# Side-chain substitutions in a minibinder against a polyketide cyclase

The target was a polyketide cyclase from *Undibacterium*.

Target sequence: MATHIYNAIEIQRPVRQVFDYACSPTHWPDWHPPSLKLYMDHAGIATSGTRFEEDVRAGGRTGHLVWTVTECQDLQRWTGQATVDNGARLTVSYQFSAAPAGTLFERHLHYDLPNPLLNILNFLILRRRIAEESALSLRQLQAVLEAG

Starting binder sequence: MLPYEISAEIYKASDDVTGFDLSIDSRDGSDNFTLTIELDKGDRAKITLRNADGSLRPLEDFEKFDRDNPDAADEVERIIDEKSEEFNRLLHQ

In silico complex, binder last:
Amino acid sequence: MATHIYNAIEIQRPVRQVFDYACSPTHWPDWHPPSLKLYMDHAGIATSGTRFEEDVRAGGRTGHLVWTVTECQDLQRWTGQATVDNGARLTVSYQFSAAPAGTLFERHLHYDLPNPLLNILNFLILRRRIAEESALSLRQLQAVLEAG
Amino acid sequence: MLPYEISAEIYKASDDVTGFDLSIDSRDGSDNFTLTIELDKGDRAKITLRNADGSLRPLEDFEKFDRDNPDAADEVERIIDEKSEEFNRLLHQ
Repeated sequence: MATHIYNAIEIQRPVRQVFDYACSPTHWPDWHPPSLKLYMDHAGIATSGTRFEEDVRAGGRTGHLVWTVTECQDLQRWTGQATVDNGARLTVSYQFSAAPAGTLFERHLHYDLPNPLLNILNFLILRRRIAEESALSLRQLQAVLEAG
Repeated sequence: MLPYEISAEIYKASDDVTGFDLSIDSRDGSDNFTLTIELDKGDRAKITLRNADGSLRPLEDFEKFDRDNPDAADEVERIIDEKSEEFNRLLHQ
């Protein structure tokens, strides 16, 4: 059973700046609290076909993710898919569009958990935890970009 | 040391139904409850929350426990993860 979490925020910065920062995974630990460490050959934008790895703690659970970027449309969209070492799967998509004072940043998270007990726990509590972390992430992204 | 003692048990309710009892007991004795999840091979779930005396509680009390006790809730997740393979194996026997 797939879970869908959507968040959006306006960031008072040009789309170029927001896109470049959000789509550079080596910056994720700076604003995305679940992101602990990135294993990537280069800093910079992760374009289509890029593979990289990440250590995370999301919803209270640690994991190691293997990412593949499946779409990177400059200044418009970015999509990555990951598998977790415990069998979970996730897709993250970013959308970028103009807003009156900057950029509308939208984040879609899809994930599947690998077993039926975890799916029931997700229905009861984990979805709420992950949704709160996702909302906090966007506020932190806004704060980092607007400070600099 | 958590303010709760947390334990789990897996059981077969029938050939087709596997159950999971998660017992949560406060160390000061102020609250004790069990979350029971029964799942059948057809993906139907029965979820109940009960006091120590067997009386039903609203499931919202488990959500409140999770919000109010993050360290205990993290231990619940660890125990569920630890038991997940056994539960799945028994479900599909």

Every statement about binding came from a predicted interface, so structures and outcomes alike were computed rather than measured.

## The binder's helices and first strand

The first variant, I80K in the binder's second helix, underperformed the starting design in silico. I80 had rested against target L117, L118 and L121. The lysine variant could not be placed reliably on the target, plausibly because a charged group is costly to bury among leucines. The starting sequence remained the working design.

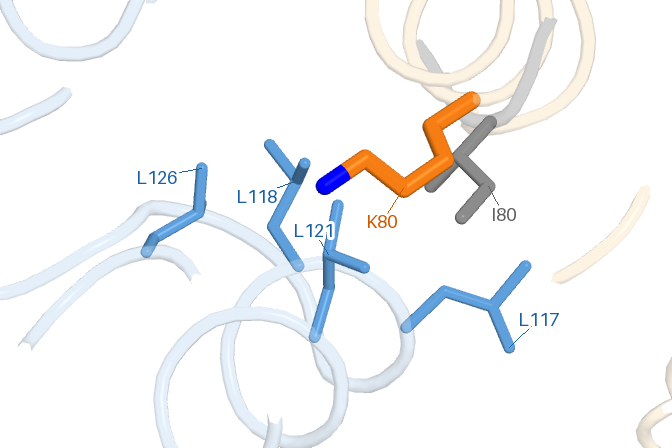
I80K overlaid on the earlier design's pose, with the old side chain in gray, the new one in orange and target L117, L118, L121 and L126 in blue. These views use one predicted model apiece and draw its polar contacts as dashes; some don't hold up in repeat predictions, and the text doesn't count them.

D66M, in the first helix, made no appreciable difference and was not kept. The aspartate had formed salt bridges with target R128 and R129 and touched target I125, whereas methionine retained only the I125 contact. Nonpolar packing may have offset the lost charge pairs.

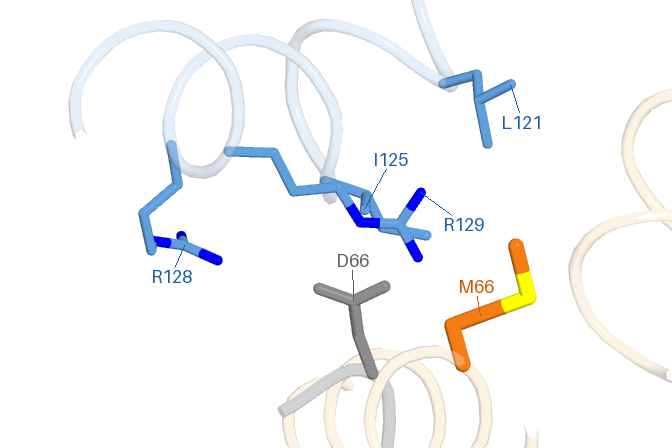
D66M beside target L121, I125, R128 and R129.

The calculation was also indifferent to A13P in the first strand, and alanine stayed. Neither residue made a consistent contact with the target, although proline is generally a risk within a strand.

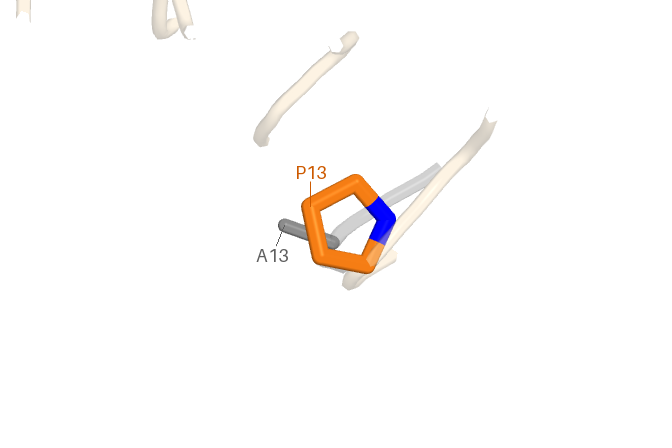
A13P, with no target residue near enough to be drawn.

E77A, in the second helix, outperformed the working design by a wide computed margin and was carried forward. Glutamate had lain against target R61, L121 and L126 and paired with target R129; alanine touched only L121. Elsewhere, binder D43 reached target P116, binder R67 formed a salt bridge with target E132, and binder P70 gained a backbone hydrogen bond to target R129. Removing a bulky, charged group beside the leucines probably let the two surfaces settle together.

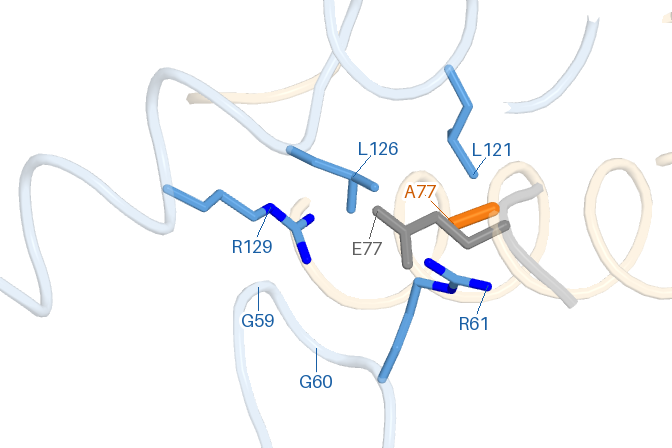
E77A among target G59, G60, R61, L121, L126 and R129.

Against this new working design, E63D in the first helix came out level and was set aside. Aspartate formed a salt bridge with target R128, which glutamate had only grazed, but binder D66 lost contact with target I125. The two effects may have cancelled.

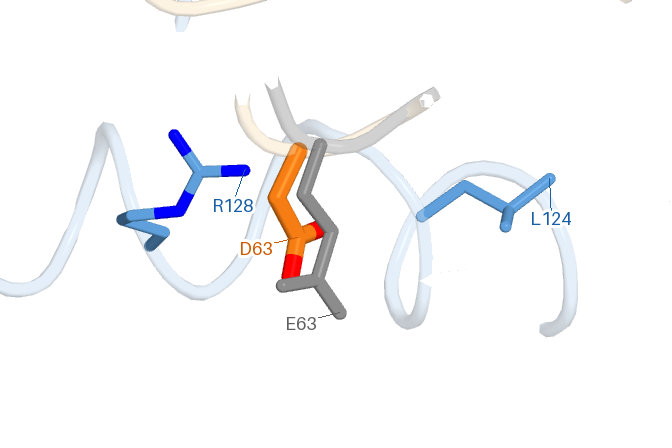
E63D near target L124 and R128.

D66H was strongly disfavored by the calculation. Histidine still touched target I125 but gave up the salt bridges to target R128 and R129. Binder E63 took up contacts with I125 and R128, while binder D43, I47 and R67 lost packing against target P116, F123 and R128, respectively. Since methionine had shed the same bridges harmlessly, charge loss alone was an insufficient explanation. Histidine may have fitted less well, or the bridges may have mattered more after E77A.

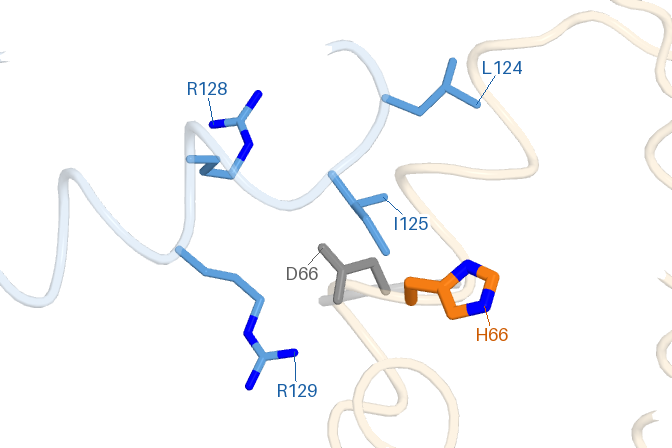
D66H facing target L124, I125, R128 and R129.

F62Y, also in the first helix, underperformed severely in silico. Phenylalanine had covered target L124 and I125, but tyrosine reached only I125, and other contacts disappeared, including that between binder A77 and target L121. The added hydroxyl was presumably hard to accommodate on this nonpolar surface.

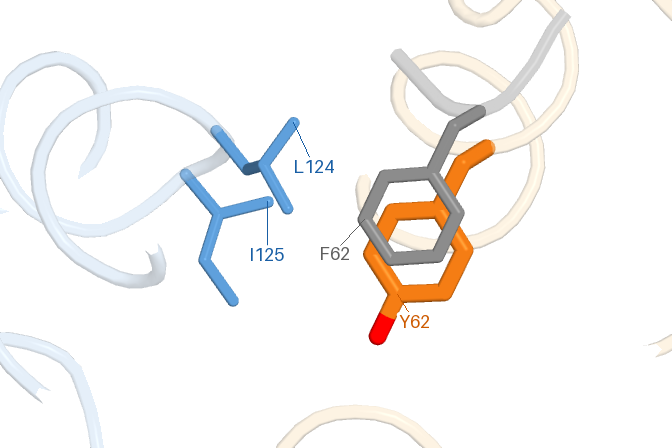
F62Y against target L124 and I125.

The calculation disfavored V76F in the second helix. Valine had scarcely reached target I125, whereas phenylalanine pressed against both it and target L121. Despite further gains by binder F62 and I80, binder A77 lost target L121, and binder D43 and I47 lost target P116 and F123. The larger ring may have made its own contacts at the expense of the overall fit.

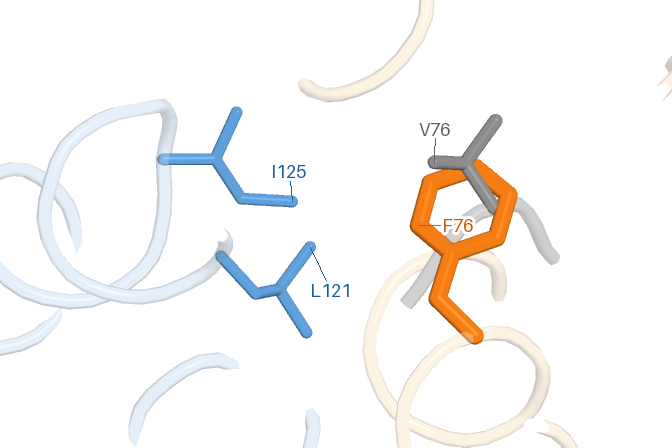
V76F next to target L121 and I125.

D74E, in the same helix, fell far behind the working design in silico. Aspartate had bridged to target R57 and R129, while glutamate held only R57. The hydrogen bond from binder P70 to target R129 also vanished, as did packing by binder D43 and A77. Because the charge was unchanged, the extra methylene probably misplaced the carboxylate. The working design still carried E77A alone.

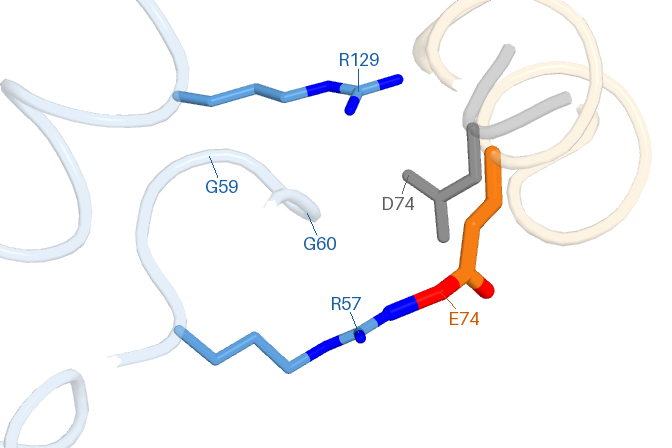
D74E with target R57, G59, G60 and R129.

N88Y, late in the second helix, left the predicted outcome essentially unchanged and was not adopted. Asparagine had touched target N115; tyrosine also covered target P116 and L117 and hydrogen-bonded to the L117 backbone. In a possibly even exchange, binder S84 lost its hydrogen bond to N115, and binder I37 and D81 lost packing against target L117 and L118.

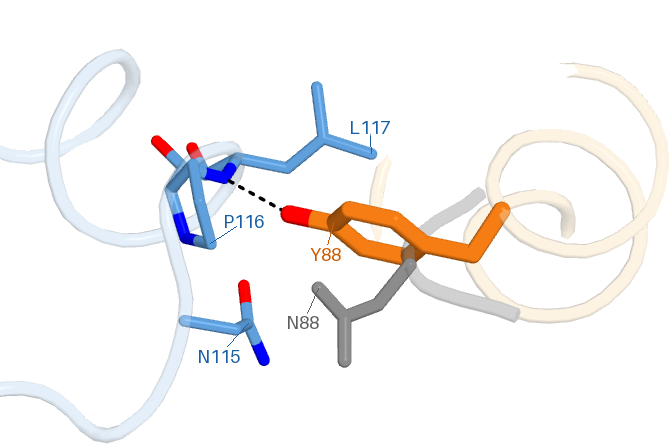
N88Y alongside target N115, P116 and L117.

At the other end of that helix, P70K was neither favored nor disfavored, and proline was retained. The backbone hydrogen bond to target R129 gave way to a glancing contact, suggesting that this bond was dispensable by itself.

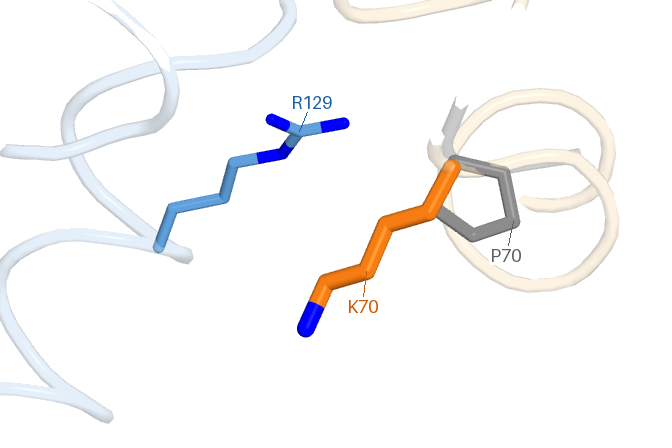
P70K near target R129.

## Around target L117, L118 and R61

F20L, in the binder's second strand, was favored by the calculation and joined the working design. Both side chains lay against target L117. With leucine, however, binder L39 also reached L117 and binder A45 met target I120, although binder D66 lost target I125. The smaller hydrophobic residue may have let the sheet sit closer to the target helix.

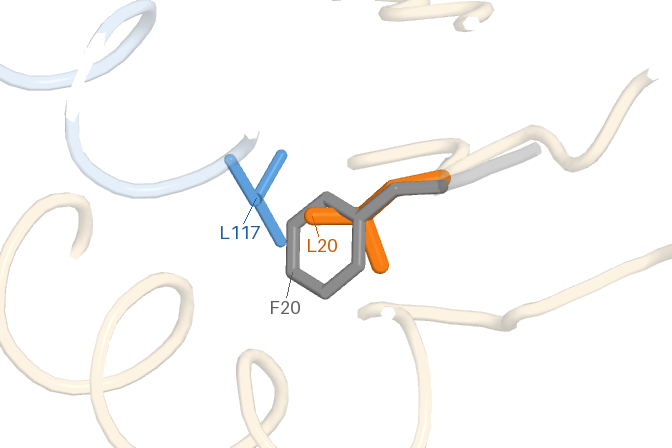
F20L against target L117.

D81E, in the second helix, outperformed that design in silico and was retained in turn. Aspartate had paired with target R61 and touched target L118. Glutamate preserved both interactions and added packing against R61 and target L121. Target R61 also gained a backbone hydrogen bond with binder D74 and a contact with binder A77. The lengthening that had hurt at position 74 appeared here to supply useful reach and nonpolar surface.

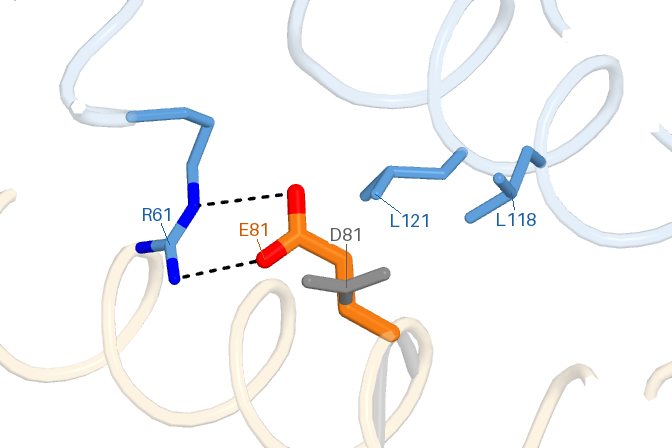
D81E among target R61, L118 and L121.

## The binder's sheet

I47N, in the fourth strand, performed on a par with the working design, now E77A+F20L+D81E, and was not kept. Isoleucine had packed against target I120 and F123, which asparagine only brushed. A new contact between binder L59 and target L124 may have compensated.

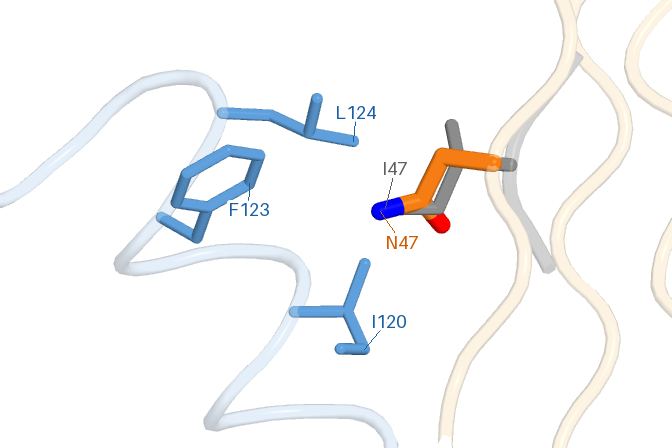
I47N beside target I120, F123 and L124.

A13K had no evident effect on the calculation and was dropped. Like alanine and proline at this first-strand position, lysine found no lasting partner on the target, consistent with a site outside the interface.

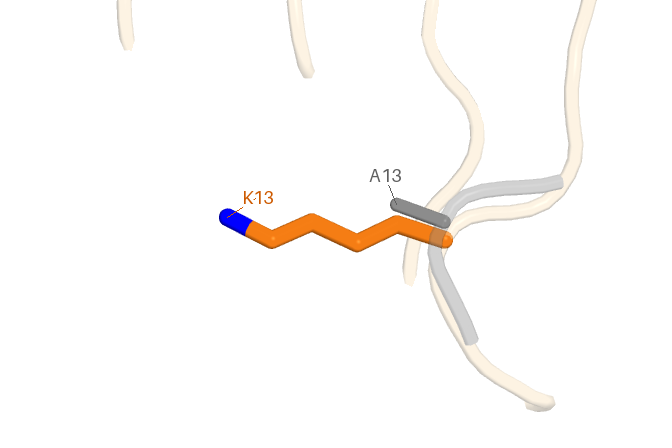
A13K, with no target residue within drawing distance.

In the fourth strand, A45S proved neutral in silico, so alanine remained. Its contact with target I120 became marginal with the more polar serine, which suggested that this contact contributed little alone.

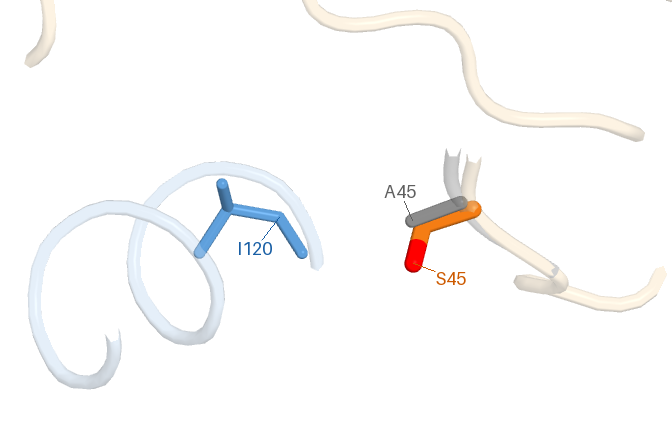
A45S near target I120.

L35M, in the third strand, roughly matched the working design without replacing it. Methionine lay against target L124 as leucine had, and binder I47 also reached that residue. Either nonpolar chain seemed adequate.

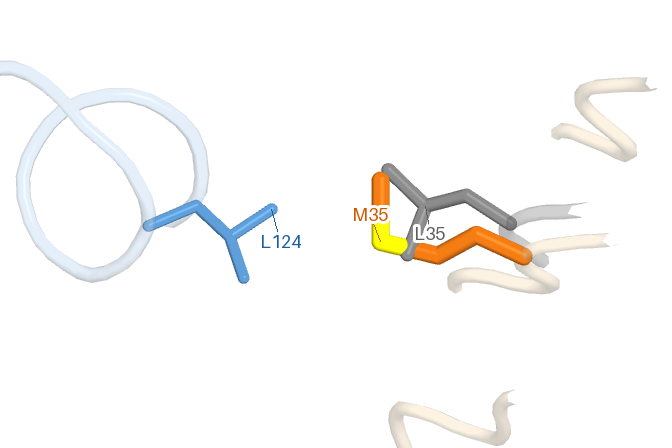
L35M against target L124.

The calculation showed no real preference regarding I37L in the same strand, and isoleucine was kept. Both isomers contacted target L117 and I120, as might be expected of so conservative a substitution. Binder E81 lost its packing against target R61 at no apparent cost.

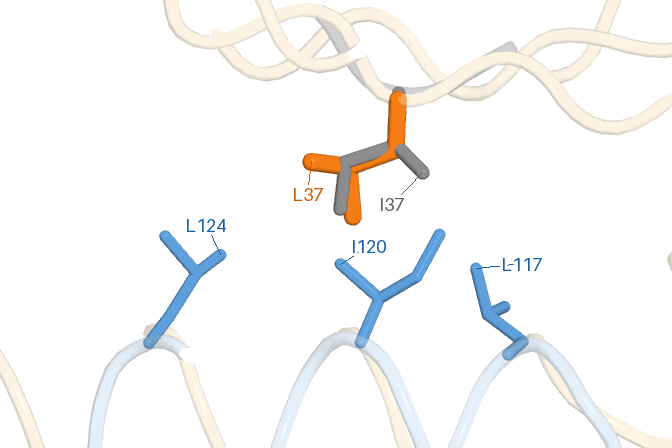
I37L with target L117, I120 and L124.

## The interface as a whole

The best design in the series was E77A+F20L+D81E, which far outperformed the starting design in silico.

Final binder sequence: MLPYEISAEIYKASDDVTGLDLSIDSRDGSDNFTLTIELDKGDRAKITLRNADGSLRPLEDFEKFDRDNPDAADEVARIIEEKSEEFNRLLHQ

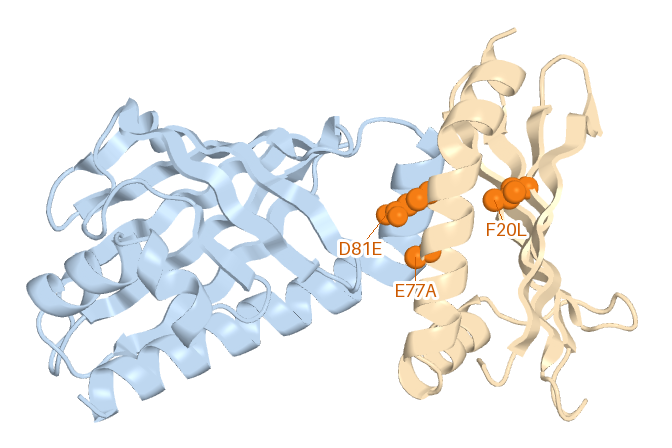
The final complex, with the target in pale blue, the binder in pale orange and the side chains of E77A+F20L+D81E as orange spheres.

The predictions favored a binder that covered the target's hydrophobic helical surface, from P116 to I125, with nonpolar side chains of suitable size. On the binder, this meant isoleucine at 80, phenylalanine at 62, leucine over phenylalanine at 20 and, above all, a small alanine over glutamate at 77. Binder positions 35 and 37 accepted similar hydrophobic residues, while 13, 45, 47, 63, 70 and 88 tolerated the substitutions tried.

Beside that surface, the predictions favored acidic residues whose length suited the target's arginines: glutamate at binder position 81 for target R61, and aspartate at 74 for target R129. Aspartate at 66, facing target R128 and R129, was the best-supported choice, since methionine had been tested only before E77A.

The substitutions to avoid, according to the calculation, were lysine at 80, tyrosine at 62, a bulky ring at 76, histidine at 66 and a longer acid at 74. Additional contacts at a single position were an unreliable guide, and each favored substitution was accompanied by new contacts elsewhere in the interface.